A helical minibinder on the sheet of a DUF4440 protein

The binder covered a broad face of beta sheet on its target, a DUF4440 domain-containing protein from Chloroflexota. Hydrophobic side chains lay along the strands, with arginines and aspartates around them. The starting design, 83 residues long, laid two helices and their connecting loop across this surface. All structures and effects on binding described here were a model's predictions, plausible but never measured.

Target: MDWVRFMNAGDVERLGSLFMPAAVWIPKDEPALEGWGAISGWFQRVFGSYQYQLSVSDPVVRFAGDWAVESARVLTIVAPLDGTESSTHNGAYTIIWRRRDDELWAIDRYIDDSG

Starting binder: MDEEEEESIIDEIFAAYPDYRRQQESLLDELVELLENGPNSPEFDEVIEKLKKLYQDAIELHHRRRLRRRRRSSGAAAAAARR

The predicted pose of the binder on its target:
């Protein structure tokens, strides 16, 4: 999965290629991030301080025309770059994909159900 | 607990949650049907909340079962330490 690989690399530019401009990221316990501007700002902040290691299992994908739903379990290891103790989070996510006019799929909505 | 051990325990609990696969598949089928009108309806949001609750309930069951396994595993670990 490309978005997992880019998260694990901390690659904000390549992540940006996967998000719709008006995409919404809904964190579990924080206000929703609306639009790529807000989402990329969050990525820049966290990748400046942390290394992420996501492991996805049992992905389920369903297609409905120009839309798709992806849902999976995810294990996330968040390692501070300053070397302090890592944290481990078990949870799930749901992604709403939209097929663009150029036939590429992009994230319209990311819903984080992590712990 | 190391990463591989914790990951394996979580996989077992999610797989063992009563009717987890059936409920997940049913909710995903509902989401697909609602996506005909895009993801911005209150009905779509309601199904998303049910899916989130399914995942949250499965995680909570895992926590309860992990605590019970630790009590039993402590007894087994003590027996294993005697070899």
């Amino acid at each position: 999965m490309d978005w997992v690989r880019f998260m694990n690399a901390g690659d904000v530019e390549r992540l940006g290629s996967l998000f719709m401009p008006a995409a919404v990221w809904i964190p579990k316990d924080e206000p929703a991030l609306e639009g790529w501007g807000a989402i990329s700002g969050w990525f820049q902040r966290v990748f400046g301080s942390y290394q992420y290691q996501l492991s996805v299992s049992d992905p389920v994908v369903r297609f409905a025309g120009d839309w798709a739903v992806e849902s999976a379990r995810v294990l996330t290891i968040v390692a501070p770059l300053d070397g302090t103790e890592s944290s481990t989070h078990n949870g799930a996510y749901t992604i709403i994909w939209r097929r663009r006019d150029d036939e590429l799929w992009a994230i319209d909505r990311y819903i984080d159900d992590s712990g | 607990m190391d990463e591989e051990e914790e990951e394996s325990i979580i996989d077992e609990i999610f797989a063992a949650y009563p009717d987890y696969r059936r409920q997940q598949e049913s909710l995903l089928d509902e989401l697909v049907e609602l996506l005909e009108n895009g993801p911005n309806s209150p009905e779509f949001d309601e199904v998303i909340e049910k899916l989130k609750k399914l995942y949250q309930d499965a995680i909570e069951l895992h926590h309860r079962r992990r605590l019970r396994r630790r009590r039993r595993s402590s007894g087994a670990a003590a027996a294993a330490a005697r070899r």

Each mutant was made from the running best, initially the starting design, and compared with it.

The E6K/I10F/P39D/I48F mutant looked like a much worse binder in the prediction, and could not be placed reliably on the target. Binder P39 had rested against target W67 and R109, and binder I10 and I48 against target N90 and I111. Charge in the loop or aromatic bulk on the helices may have spoiled the fit.

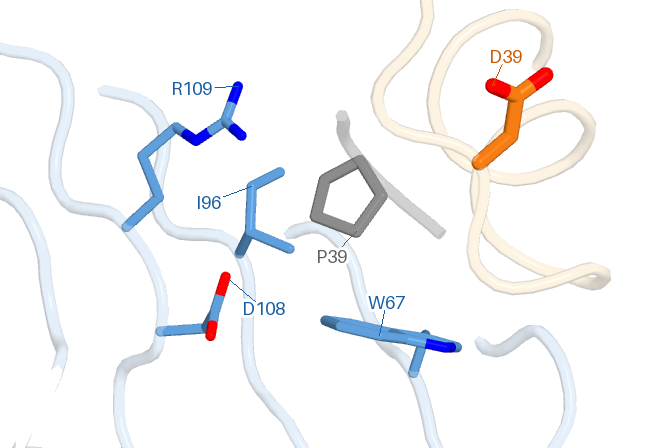
P39D near target W67 and R109, overlaid on the earlier pose, with the old side chain gray, the new one orange and target residues blue. Only one of the repeated predictions is pictured each time, with dashes for its possible hydrogen bonds; some don't hold up in repeat predictions, and the text doesn't count them.

Grafting L28K/V32Q/I48F/I59T onto the running best greatly loosened its predicted grip, leaving no dependable pose. Binder L28 and V32 had lain against target V60 and R62. Polar replacements would be costly to bury there, though the other edits could have contributed.

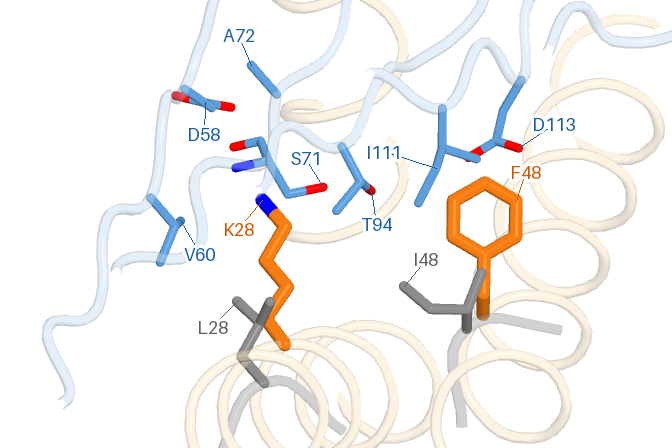
I48F and L28K near target I111 and V60, overlaid on the earlier pose.

D11Y/Y20L/E25Q/F44Y yielded a binder expected to hold far less firmly, in an uncertain position. The mutant gave up binder D11 and E25, acids that had formed salt bridges with target R73 and R62, and added a hydroxyl to the ring that met target I96.

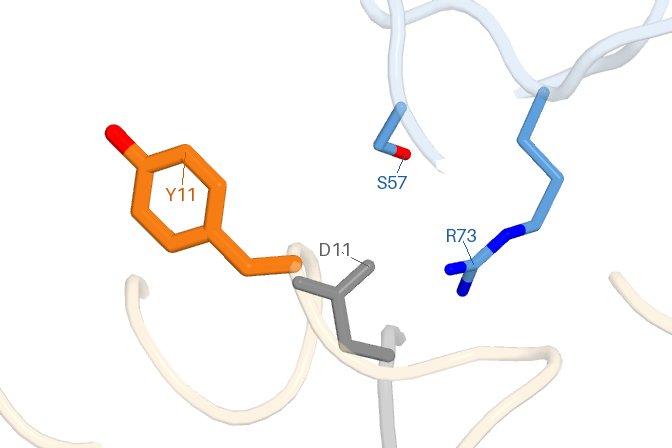
D11Y near target S57 and R73, overlaid on the earlier pose.

The model predicted that E6D/L28F/Y55F/I59W would severely weaken the interface, and settled on no convincing pose. Y55F removed the hydroxyl that had hydrogen-bonded to target S71, while the new rings at binder positions 28 and 59 may have crowded the sheet.

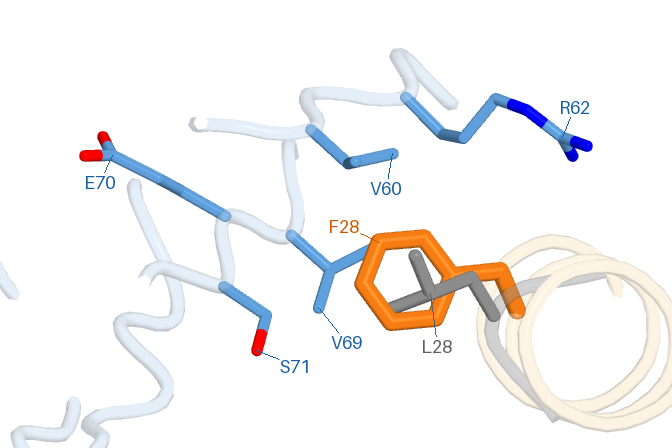
L28F near target V60, V69 and S71.

F14M/F44H/D45I/L51I showed a large loss in computed affinity, with its placement unresolved. Binder F14 and F44 had leaned on target R73 and I96, and binder D45 had paired with target R109. Histidine was plausibly too polar a partner for isoleucine.

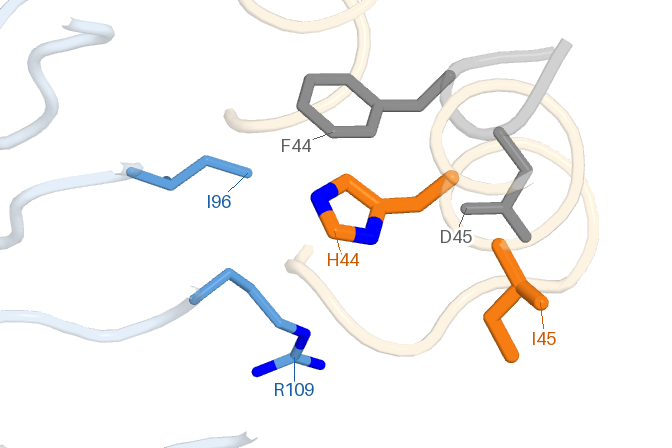
F44H and D45I near target I96 and R109.

The E6D/P39A/F44Y/I48V mutant was predicted to be a far poorer binder and lacked a trustworthy pose. Its edits were chemically mild, but they altered neighboring contacts with target W67, I96 and I111 all at once, suggesting that this patch needed a close fit.

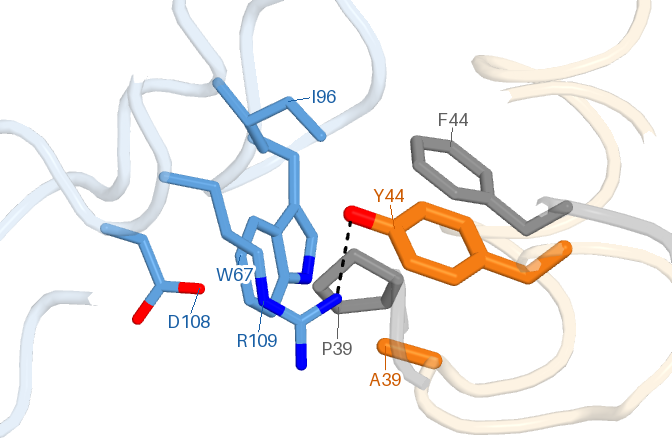
P39A and F44Y near target W67, I96 and R109.

Adding E25S/L28A/L31N/N40P sharply loosened the modelled grip, and no clear binding mode emerged. The binder lost the leucines that had covered target V60 and V69, along with its partners for target R62 at position 25 and R109 at position 40.

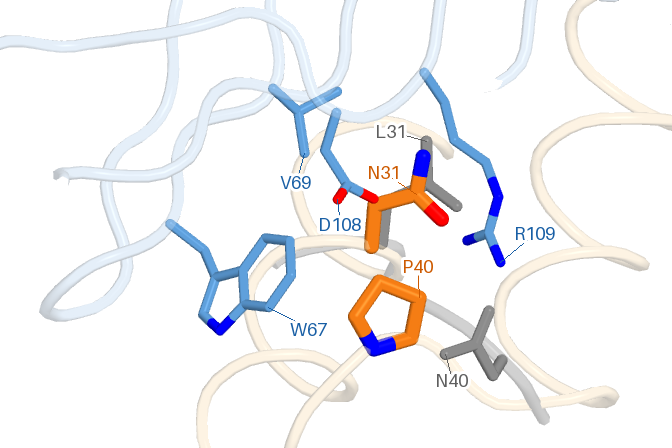
N40P and L31N near target R109 and V69.

D29I/P39K/N40Q gave a binder expected to grip much less firmly, again without a reliable placement. Isoleucine could not continue the salt bridge from binder D29 to target R62, and a lysine in the loop may have been repelled by target R109.

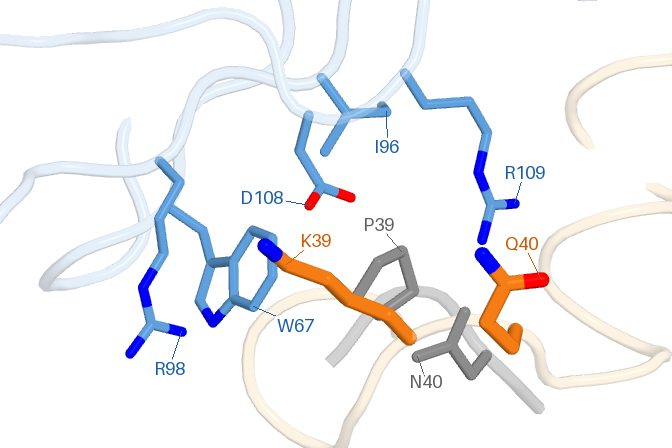
P39K and N40Q near target W67 and R109, overlaid on the earlier pose.

According to the model, E7K/E25R/P39D/I48V badly weakened the interface and left the pose in doubt. E25R turned the acidic partner of target R62 into a like charge, a likely penalty, and the proline against target W67 was again removed.

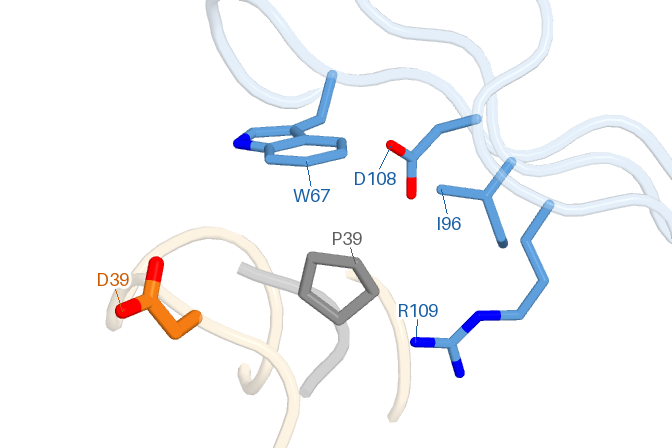
P39D near target W67, D108 and R109, overlaid on the earlier pose.

F14E/Y20W/R21L/K52E brought a loss in predicted affinity. Binder positions 14 and 21 let go of target R73 and D58. Binder K52 had lain against target I111 and D113, whereas glutamate only grazed target I26 and I111, perhaps repelled by the aspartate. The whole binder shifted, and its Y55 hydrogen-bonded to target T94 instead of S71.

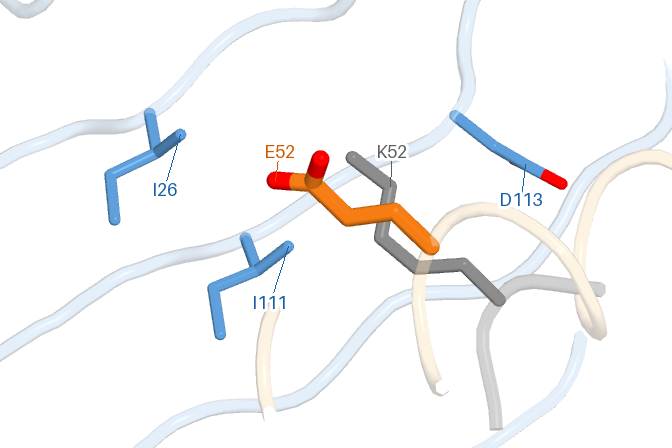
K52E near target I26, I111 and D113.

The I10Y/P39W/D45W/L51Y mutant looked like a far weaker binder to the model, which could not position it with confidence. Large aromatics replaced smaller residues facing target N90, W67, R109 and T94, and may have held the binder off the sheet.

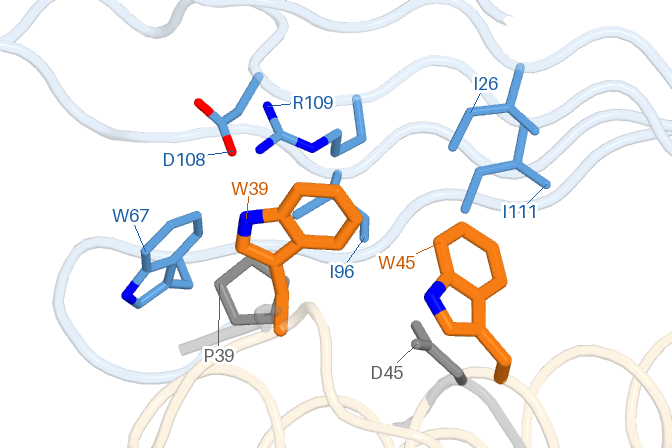
P39W and D45W near target W67, I96 and R109.

Grafting on A58L/I59N/R66E greatly improved the predicted grip. Binder A58 had made no steady contact, but leucine reached target R73, whose long side chain offered nonpolar surface. Binder N59 brushed target R73, N90 and G91, and binder E66 stayed out of contact. Binder Y17, Y20 and R21 also made new contacts with target D58, while the salt bridge from binder D45 to target R109 disappeared. No edit could be credited alone, and all three were carried forward in the new running best.

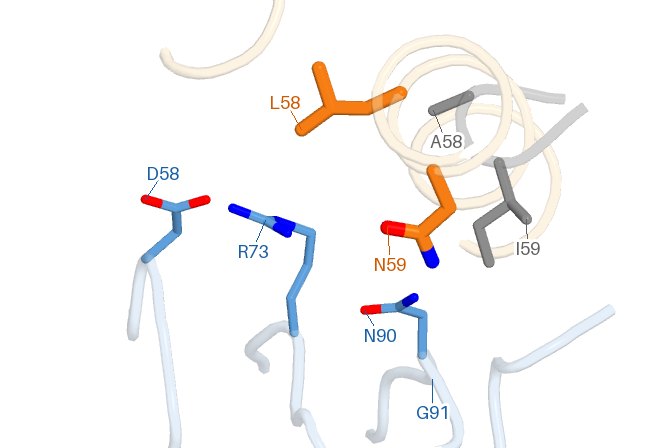
I59N and A58L near target R73, N90 and G91.

M1P/K52R/R82Y yielded a binder expected to hold about as firmly as the running best. Lysine at binder position 52 had simply touched target D113, while arginine added a salt bridge to it and a hydrogen bond to the backbone of target D112. Neither terminal edit made steady contact. The extra bonds brought no evident net gain, and the mutant was set aside.

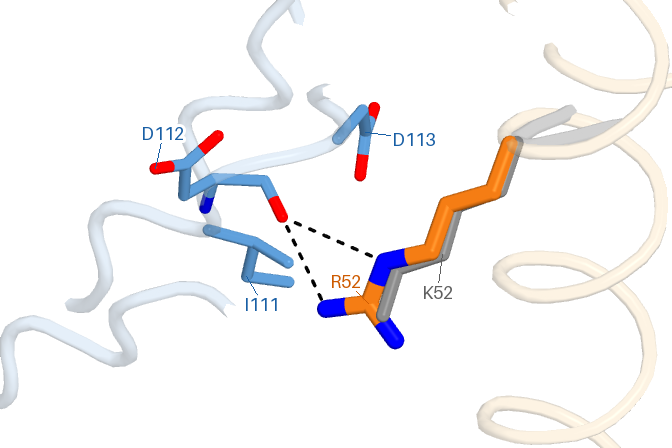
K52R near target I111, D112 and D113.

The model indicated that V32L/K52R/Y55N/R82Y strengthened the interface. Leucine at binder position 32 kept the valine's contacts with target R62, F63, A64 and V69 and extended them to W67 and A68. Binder R52 engaged target I111, D113 and the backbones of P27 and D112. Binder N55 gave up the tyrosine's hydrogen bonds to target S71 and A72 but stayed against A92 and D113. Since K52R and R82Y had just appeared in a neutral mutant, the gain probably involved V32L, Y55N or their interplay with the arginine. This became the running best.

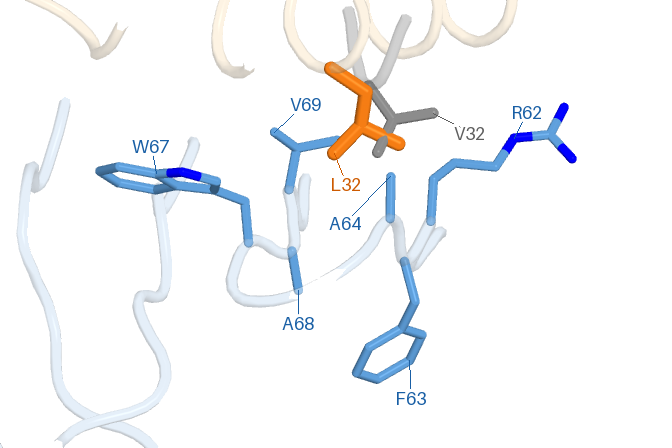
V32L near target R62, A64, W67 and V69.

L28M/P39M/N59D registered a drop in computed affinity. Methionine at binder position 28 touched more of the sheet, but at position 39 it lost the proline's hold on target W67 and R109, and binder N40 lost its hydrogen bond to that arginine. Binder D59 formed a salt bridge with target R73 but dropped the asparagine's bond to the backbone of target D113, for which a carboxylate has no hydrogen to donate.

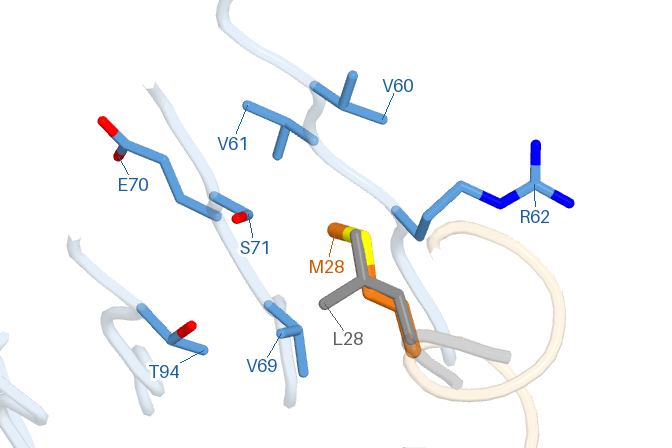
L28M near target V60, R62, V69 and S71.

The R21D/Q24L/R52N mutant was predicted to bind far worse than the running best. Aspartate at binder position 21 lost the salt bridge to target D58, and leucine at 24 touched target S71 without the glutamine's hydrogen bond. Binder N52 still met target D113 but lacked the arginine's salt bridge and backbone bonds. Polar pairing at these sites apparently mattered.

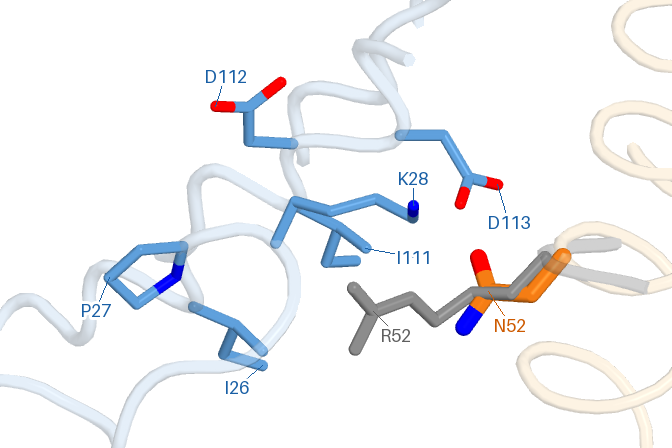
R52N near target P27, D112 and D113.

Introducing R21K/L28V/D45A/R65F tightened the modelled grip. Binder K21 preserved the salt bridge with target D58 and added a hydrogen bond to its backbone. Valine at binder position 28 kept target V60 and V69 and exchanged S71 for R62, while binder Y17 regained a hydrogen bond to target D58. The smaller side chain may have let the helix settle. Binder positions 45 and 65 had no steady contacts before or after, so contacts could not explain their part. All four edits entered the running best.

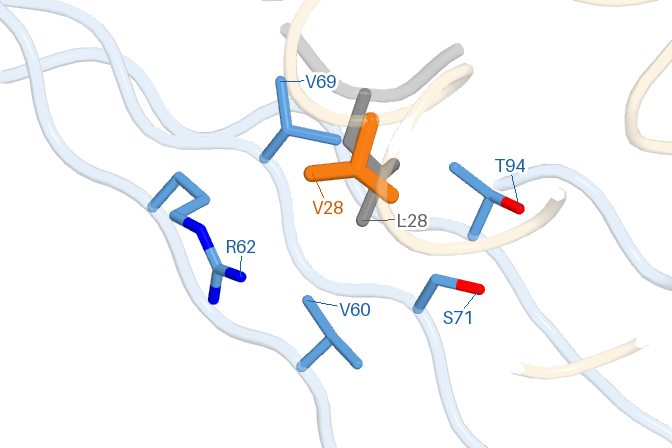
L28V near target V60, R62 and V69.

Y17F/L32M/R52L/N59G produced a binder expected to grip far less firmly. Binder F17 could not hydrogen-bond to target D58, and binder M32 no longer reached target W67. Binder L52 stayed against target I111 and D113 but made no polar bonds, and glycine at 59 lost the asparagine's bonds to target R73 and D113. Nonpolar contact alone seemed a poor substitute.

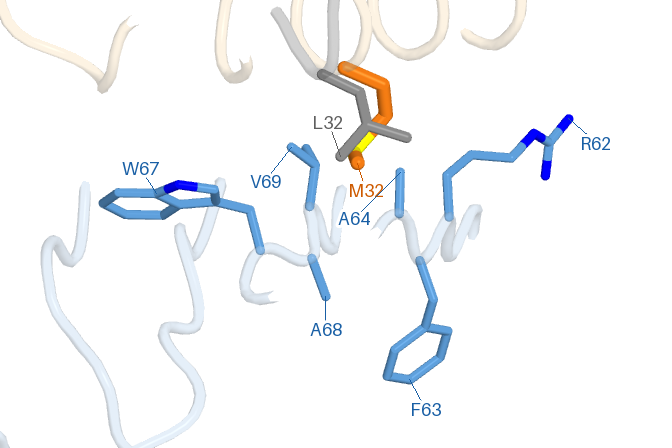
L32M near target R62, W67 and V69.

In the model, Q24F/E25L/L35Y/R52K weakened the interface drastically and left no credible pose. Phenylalanine could not repeat the hydrogen bond from binder Q24 to target S71, and tyrosine may have been too large where binder L35 had fitted against target W67 and I96. Lysine at binder position 52 had served in earlier designs, so it was unlikely to be the sole cause.

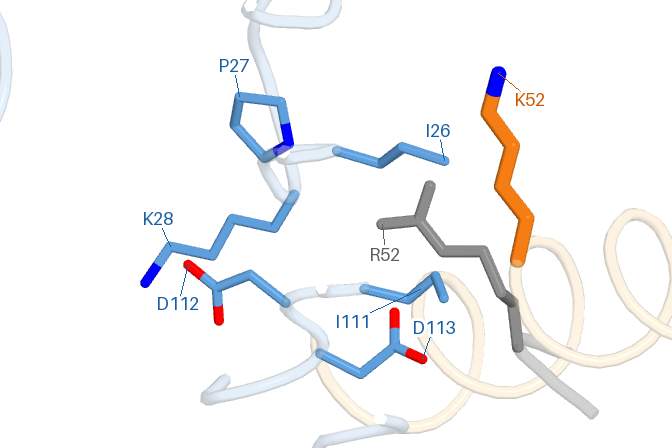
R52K near target P27, D112 and D113, overlaid on the earlier pose.

The best design overall carried R21K/L28V/V32L/D45A/K52R/Y55N/A58L/I59N/R65F/R66E/R82Y. It was predicted to bind far better than the starting design, with a confidently modelled interface.

Final binder: MDEEEEESIIDEIFAAYPDYKRQQESLVDELLELLENGPNSPEFAEVIEKLRKLNQDLNELHHRFELRRRRRSSGAAAAAAYR

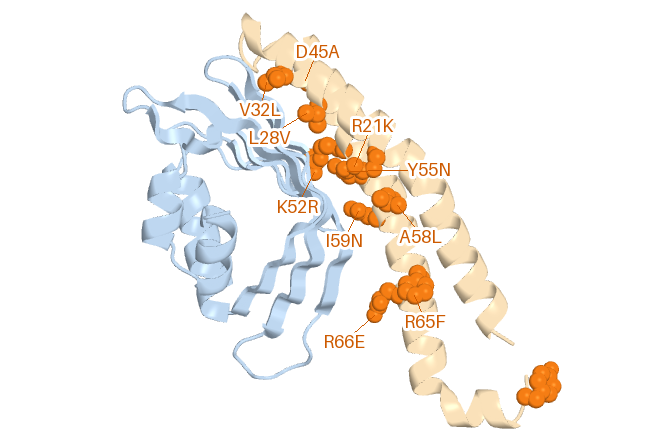
The final complex, with the target pale blue, the binder pale orange and side chains that differ from the start as orange spheres.

For this target, the predictions favored a closely fitted nonpolar core. Binder V28, L31, L32 and L35 covered the region of target V60, W67 and V69, and binder F44, I48 and L51 covered target I96, I111 and T94. Proline at binder position 39, followed by asparagine, held the loop against target W67 and R109, and every mutant that replaced it fared worse.

Around that core, the model preferred matched polar partners. Target D58 took a base at binder position 21 and a tyrosine at 17, target R62 an acid at 29, and target S71 a glutamine at 24. Target D113 took a base at binder position 52 and asparagines at 55 and 59, while target R73 took a leucine at 58 and hydrogen bonds from 20 and 59. The predictions discouraged new charges or bulky rings in the core, like charges facing the target's arginines and aspartates, and nonpolar replacements for its hydrogen-bonding partners. Because edits always came in groups, these patterns were better supported than the effect of any single residue.